# Nanobody mutations against a HigA2-like helix-turn-helix protein

A glutamate set among the leucines of a helix stood out in this largely hydrophobic site on the target, a HigA2-like helix-turn-helix domain-containing protein from Hyphomicrobiales. No binding measurements were used here; every structure and outcome was predicted.

Target sequence: MKKPTSTKSSGNVFADLGLPNADEHLIKAEIVLGIAARIKSKGLTQAQASKLIGLAQPDVSKLLRGQFGGYSYERLFGFLVALGERVKIEVSDAKTKKQARVELEMS

Starting nanobody: QLQLVESGGGLVQAGGSLRLSCTASGSTELRGWFRQGPGKEREFVAVILYLLGATYYVDSVKGRFTISRDNAKNTLYLQMNSLKSEDTAVYYCAANTSGRPGNDYYWGKGTRVTVSS

Numbering is sequential along each chain and follows no antibody scheme. The starting nanobody served as the first running best, and each mutant was made from and compared with the running best of the moment.

## 1. D104P

D104P, in CDR3, was predicted to improve binding and was kept. The aspartate had only grazed target Lys8 and Ser9, and the proline just brushed Ser6. These contacts did not explain the gain, though proline may have stiffened the loop.

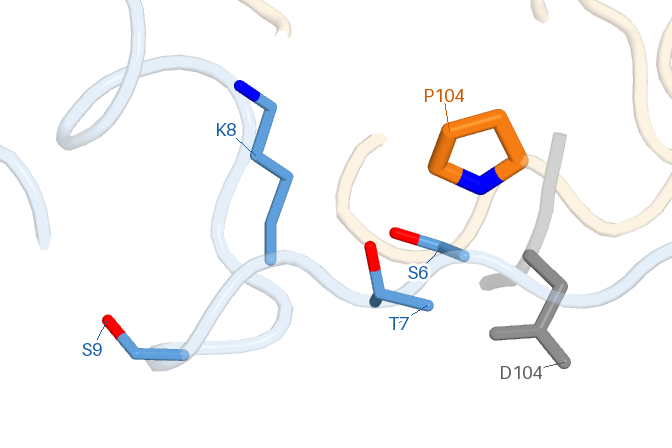
D104P beside target Ser6 to Ser9, with the old side chain gray, the new one orange and target residues blue. The close-ups each come from a single predicted structure, whose polar contacts are dashed; the text goes by what most predictions agree on, which may be fewer bonds.

## 2. V47I and R100P

V47I with R100P gave a large predicted loss. Framework Val47 had rested against target Val13 and Leu17, while CDR3 Arg100 formed a salt bridge with target Glu30 and hydrogen-bonded to the Leu104 backbone. The mutant could not be placed reliably. Proline cannot replace either arginine interaction, but the bulkier isoleucine may also have contributed.

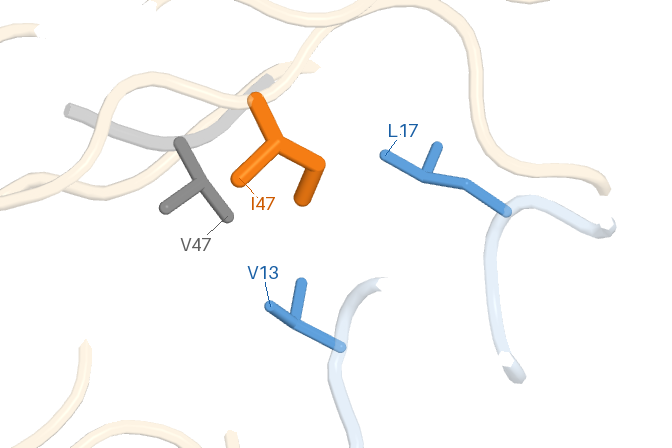
V47I with target Val13 and Leu17.

## 3. L52E and Y106Q

The L52E and Y106Q mutant was far inferior by the score, and its pose was uncertain. CDR2 Leu52 had nestled among target Val32, Leu33 and Leu64, and CDR3 Tyr106 had touched target Lys3. Burying a carboxylate in that hydrophobic patch was probably costly.

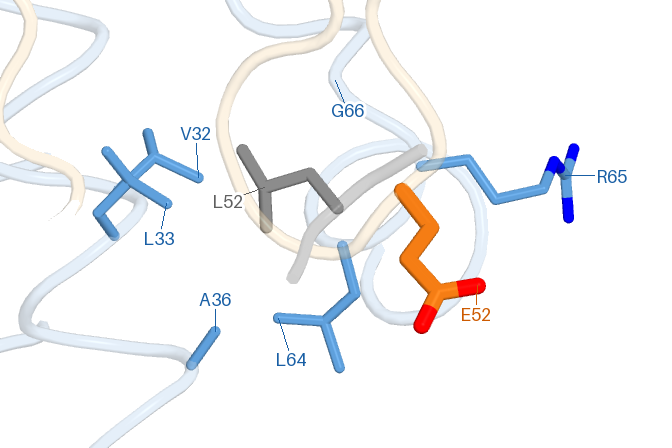
L52E laid onto the earlier pose, near target Val32, Leu33 and Leu64.

## 4. G102P and P104A

G102P and P104A were predicted to impair binding severely. Binder Gly102 had lightly touched target Gly11 and Leu26, as binder Pro104 had target Ser6. No dependable complex emerged, and such faint contacts suggest that the cause lay in CDR3 shape.

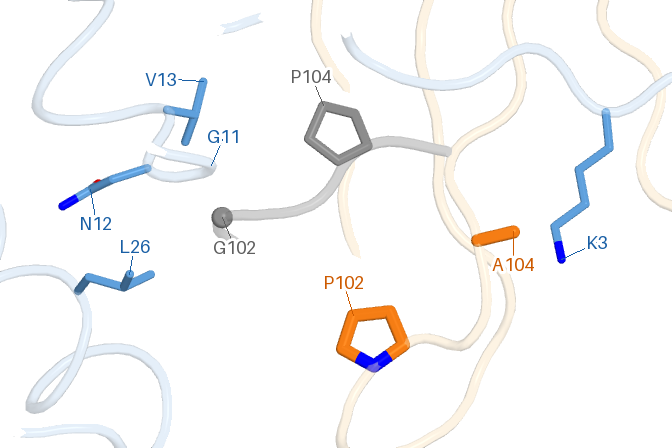
G102P and P104A laid onto the earlier pose, near target Gly11, Val13 and Leu26.

## 5. Y50V and P101I

Y50V with P101I made a better predicted binder, which became the running best. Ile101 retained the proline's contacts with target Phe14, Leu26, Glu30 and Leu33, reached Ala29, and added a hydrogen bond from its backbone to Glu30. The amide hydrogen that proline lacks plausibly helped, although binder Trp107 lost its packing against target Thr5 and Ser6. Position 50 in CDR2 made no lasting contact either way, and its share was unknown.

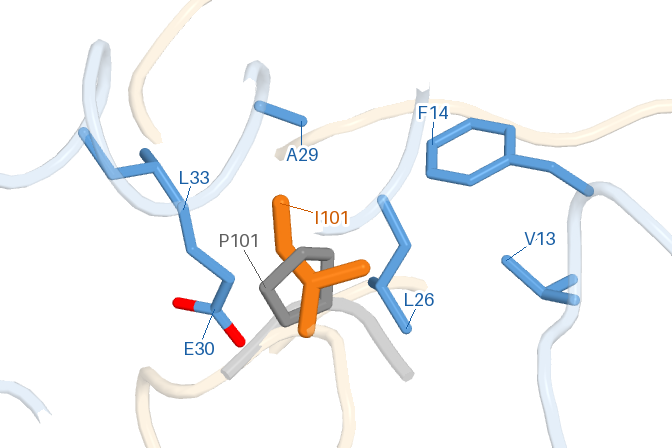
P101I among target Phe14, Leu26, Ala29, Glu30 and Leu33.

## 6. Y56F and Y106F

Y56F and Y106F brought a large predicted loss. Tyr56, just beyond CDR2, had lain against target Phe14, Leu19 and His25 and hydrogen-bonded to the histidine. Phe56 kept only Phe14, suggesting that the hydroxyl had anchored the ring. New contacts from binder Phe106 to target Pro4 and Ser6 did not compensate.

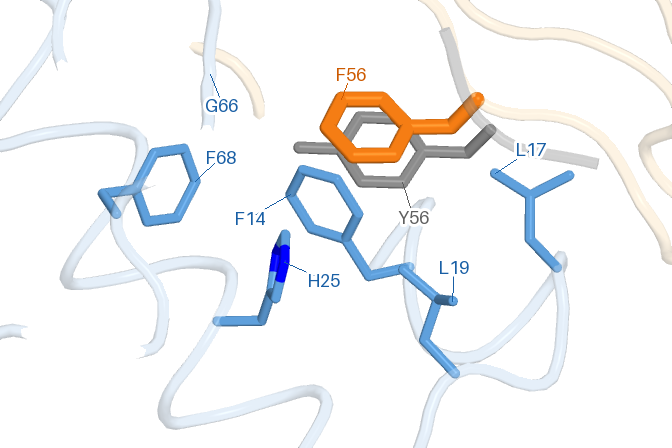
Y56F with target Phe14, Leu19 and His25.

## 7. Y56I and R100W

Y56I plus R100W yielded a far poorer predicted binder with no reliable placement. Isoleucine could not supply the hydrogen bond to target His25, nor tryptophan the charge that paired with Glu30. Either loss might have sufficed.

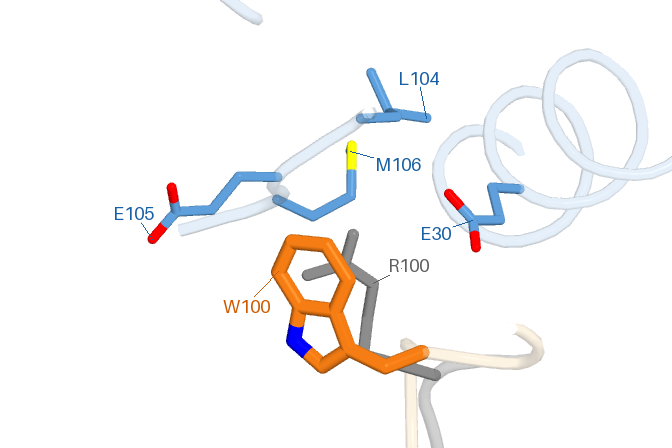
R100W with target Glu30 and Leu104 to Met106.

## 8. L52Y and A54Y

L52Y and A54Y, both in CDR2, were predicted to impair binding greatly, and the pose was unresolved. Leu52 had fitted against target Val32, Leu33 and Leu64, while Ala54 skimmed target Arg65 and Gly66. Two aromatic rings may have overcrowded this corner.

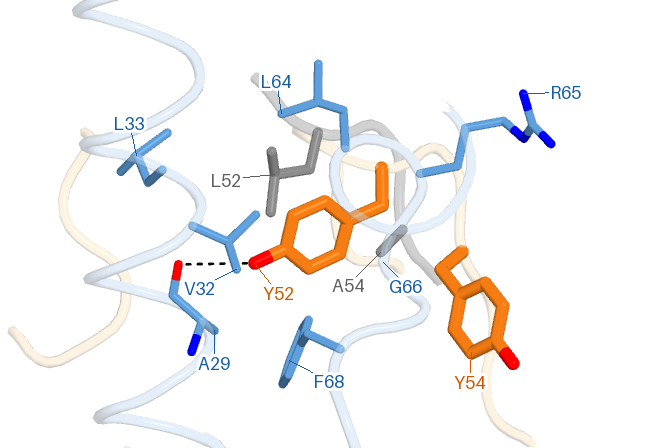
L52Y and A54Y near target Val32, Leu33 and Leu64 to Gly66.

## 9. Y56N and Y105F

With Y56N and Y105F, the design was far inferior by the score and lacked a credible pose. Asparagine was probably too short to cover target Phe14, Leu19 and His25. CDR3 Tyr105 had made a backbone hydrogen bond with target Ser9 and another hydrogen bond to Asp16, for which phenylalanine offered no hydroxyl.

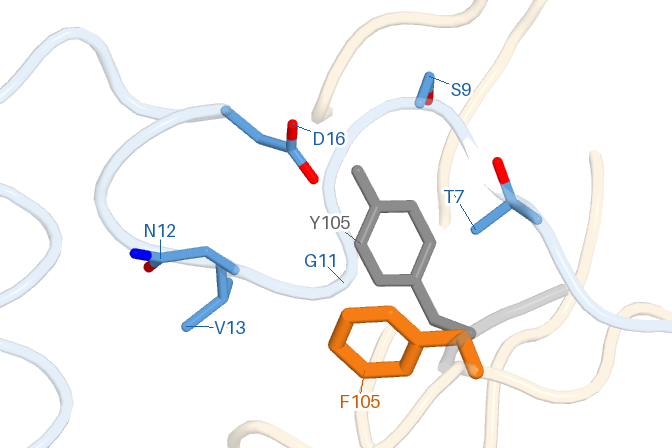
Y105F near target Ser9, Val13 and Asp16.

## 10. R100V

R100V alone caused a large predicted loss, leaving no trustworthy pose. The arginine had paired with target Glu30, leaned on Met106 and hydrogen-bonded to the Leu104 backbone. This mutant isolated the position's importance, presumably because valine has neither the reach nor the charge for those interactions.

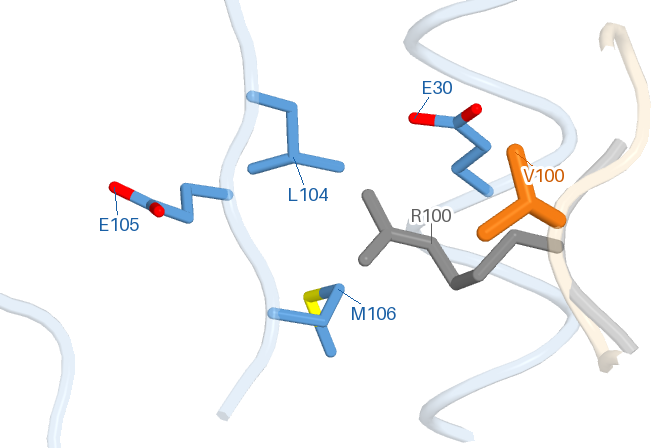
R100V with target Glu30, Leu104 and Met106.

## 11. L30F and Y56I

L30F with Y56I made a much poorer predicted binder whose placement was uncertain. CDR1 Leu30 had held no steady contact, so removing the tyrosine from target Phe14, Leu19 and His25 seemed the likelier cause.

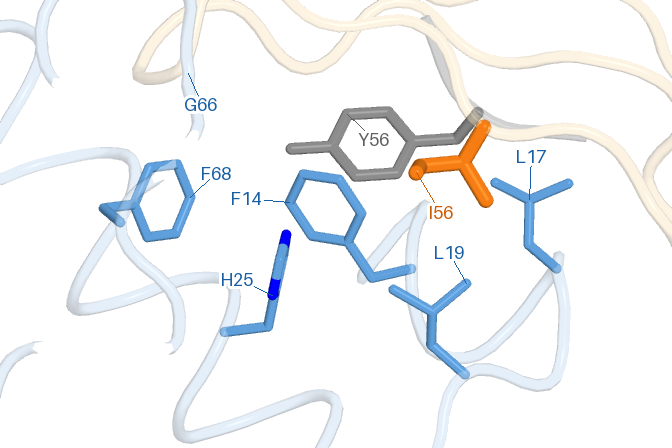
Y56I laid onto the earlier pose, near target Phe14, Leu19 and His25.

## 12. Y56T and G102A

Y56T and G102A were predicted to impair binding sharply, and no convincing complex formed. Threonine probably could not span the distance to target His25. Binder Gly102 had by now acquired a backbone hydrogen bond to target Glu30, but alanine's effect could not be separated.

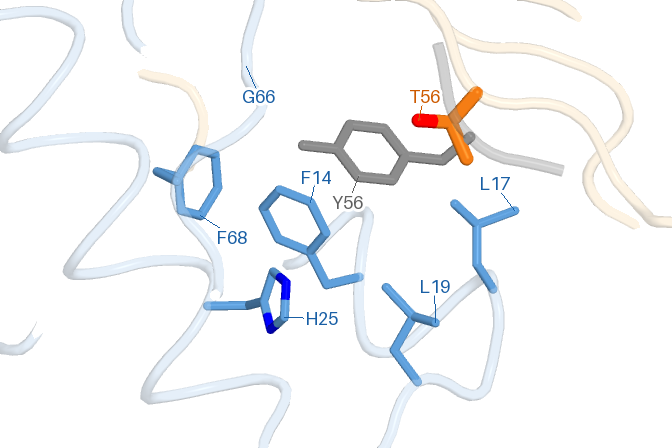
Y56T with target Phe14, Leu19 and His25.

## 13. L51A and G102S

The L51A and G102S mutant was superior by the score and became the running best. CDR2 Leu51 had covered target Leu33 and Ala36, whereas alanine scarcely reached Leu33. Ser102 only brushed target Gly11 and Glu30, without the glycine's hydrogen bond in this model. The thinner contacts left the gain unexplained.

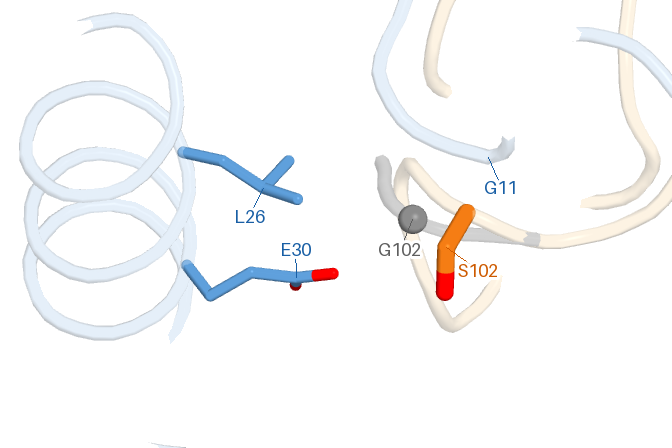
G102S with target Gly11, Leu26 and Glu30.

## 14. L30F and G99I

L30F and G99I produced a large predicted loss. Phe30 added target Leu17 to the leucine's Val13 contact, and CDR3 Ile99 met target Val13 and Leu26 where glycine had grazed Glu30. The nanobody shifted, gaining contacts at target Asp16 and Leu17 but pulling its Phe44 off Val13 and its Ile101 off Phe14 and Leu26. The added bulk apparently displaced more useful packing.

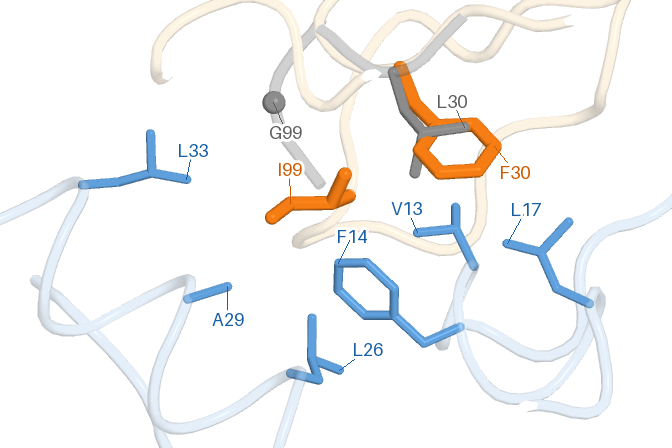
G99I and L30F near target Val13, Leu17 and Leu26, with the old binder laid onto the new pose.

## 15. A54V and I101L

A54V with I101L was inferior by the score. Leu101 kept the backbone hydrogen bond to target Glu30 but lost Ala29. Val54 pressed on target Gly66, which alanine had only skimmed, while binder Leu52 lost target Leu64 and Gly66. Either change in shape could have loosened the fit.

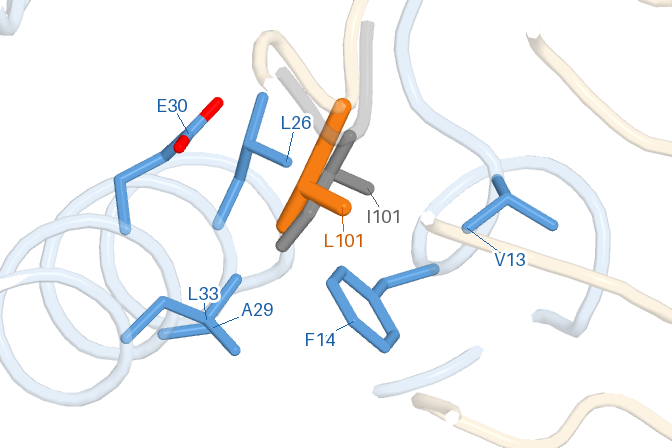
I101L among target Phe14, Leu26, Ala29 and Glu30.

## 16. Y56M and R100A

Y56M and R100A gave a far poorer predicted binder with no settled pose. Methionine lacked the hydroxyl for target His25, and alanine could replace neither the salt bridge to Glu30 nor the contacts along target Leu104 to Met106.

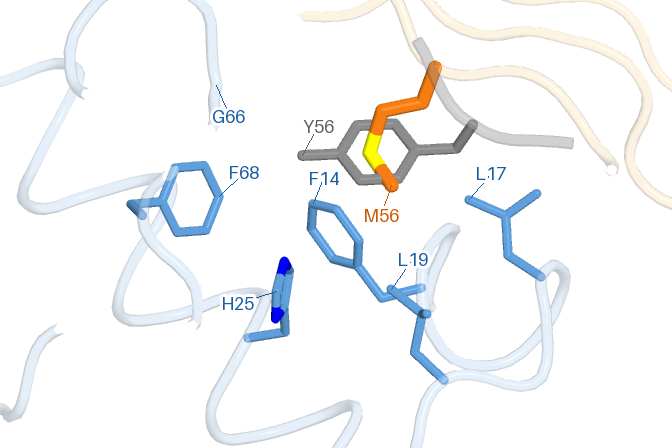
Y56M with target Phe14, Leu19 and His25.

## 17. R31Y and Y105L

R31Y and Y105L brought a predicted gain and were carried forward. Position 31 in CDR1 had no persistent contact before or after. Tyr105 had shared a backbone hydrogen bond with target Thr7, whereas leucine merely grazed Thr5 and Val13, and binder Ile101 lost target Ala29. These contacts did not account for the improvement.

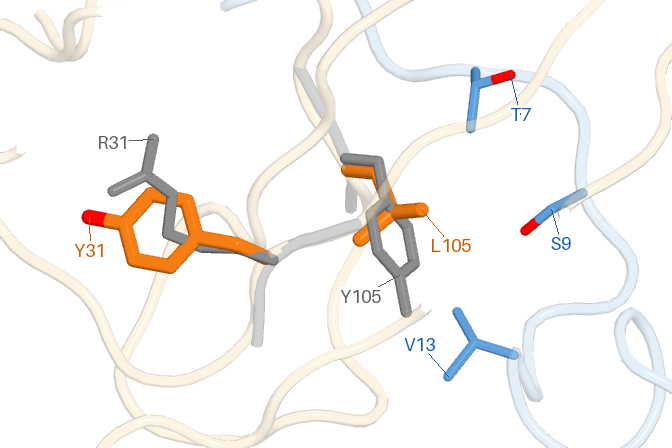
Y105L and R31Y with target Thr7, Ser9 and Val13.

## 18. I101D and Y106M

I101D with Y106M was predicted to impair binding heavily, and the pose became unreliable. Tyr106 had made no steady contact, while Ile101 had sat among target Phe14, Leu26, Glu30 and Leu33. Aspartate there would probably bury one negative charge beside another.

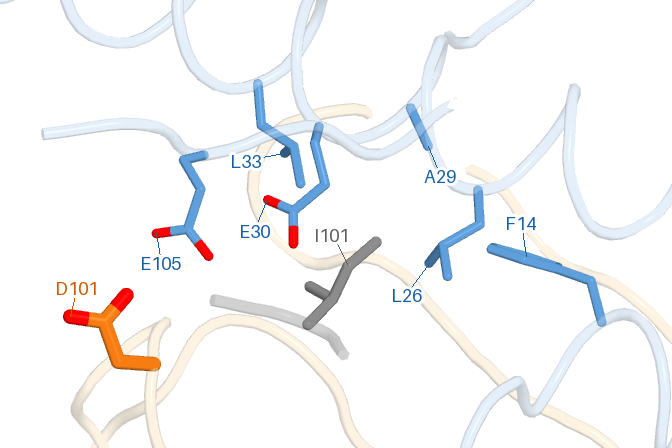
I101D laid onto the earlier pose, near target Phe14, Leu26, Glu30 and Leu33.

## 19. L52T and Y106W

The L52T and Y106W mutant was far inferior by the score. Thr52 touched target Leu64 and hydrogen-bonded to its backbone, but gave up Val32, Leu33 and Gly66. Binder Glu29 also lost target Leu33. New contacts, including binder Trp106 with target Ser6 and binder Leu49 with target Leu33, seemingly could not replace the leucine's hydrophobic coverage.

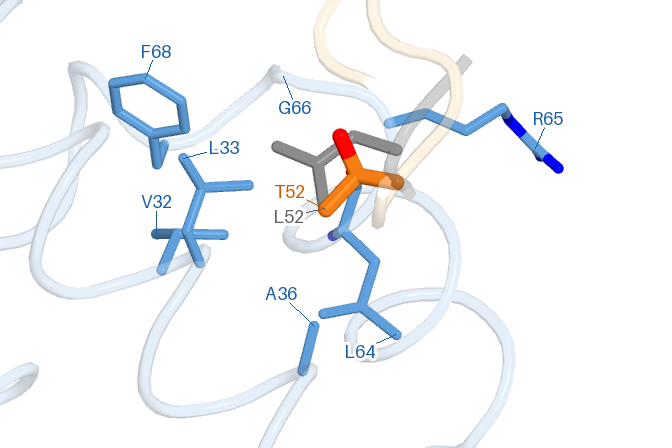
L52T with target Val32, Leu33, Leu64 and Gly66.

## The final design and what the predictions favored

The best design came from mutant 17 and was a far better predicted binder than the start. It carried R31Y, Y50V, L51A, P101I, G102S, D104P and Y105L.

Final sequence: QLQLVESGGGLVQAGGSLRLSCTASGSTELYGWFRQGPGKEREFVAVILVALGATYYVDSVKGRFTISRDNAKNTLYLQMNSLKSEDTAVYYCAANTSGRISNPLYWGKGTRVTVSS

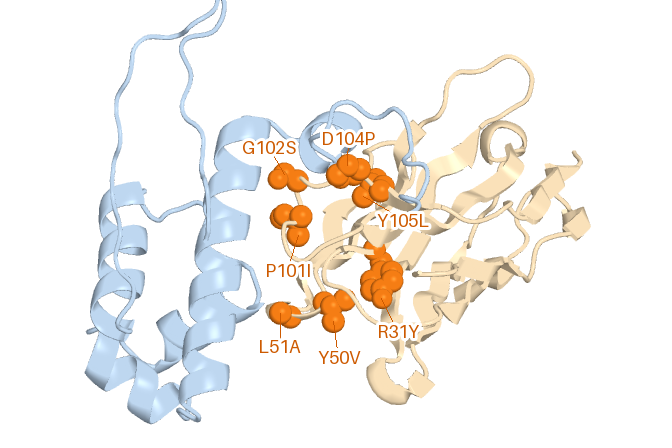
The final complex, with the target pale blue, the binder pale orange and side chains that differ from the start as orange spheres.

The predictions favored hydrophobic packing held by a few polar anchors. Binder Phe44 and Val47 covered target Val13 and Leu17, and binder Leu52 filled the patch formed by target Val32, Leu33 and Leu64. Isoleucine suited position 101, against target Phe14, Leu26 and Leu33, and in the final model both its backbone and that of binder Ser102 hydrogen-bonded to target Glu30.

Position 100 favored a long, positive arginine, which paired with target Glu30 in earlier models and Glu105 in the final one. Position 56 favored tyrosine, with a ring for target Phe14 and Leu19 and a hydroxyl for His25, although it was never changed alone.

Mostly on the evidence of paired mutations, the predictions argued against replacing either anchor, placing acids at binder positions 52 or 101, putting proline at 100 or 102, and adding bulk at 52, 54 or 99.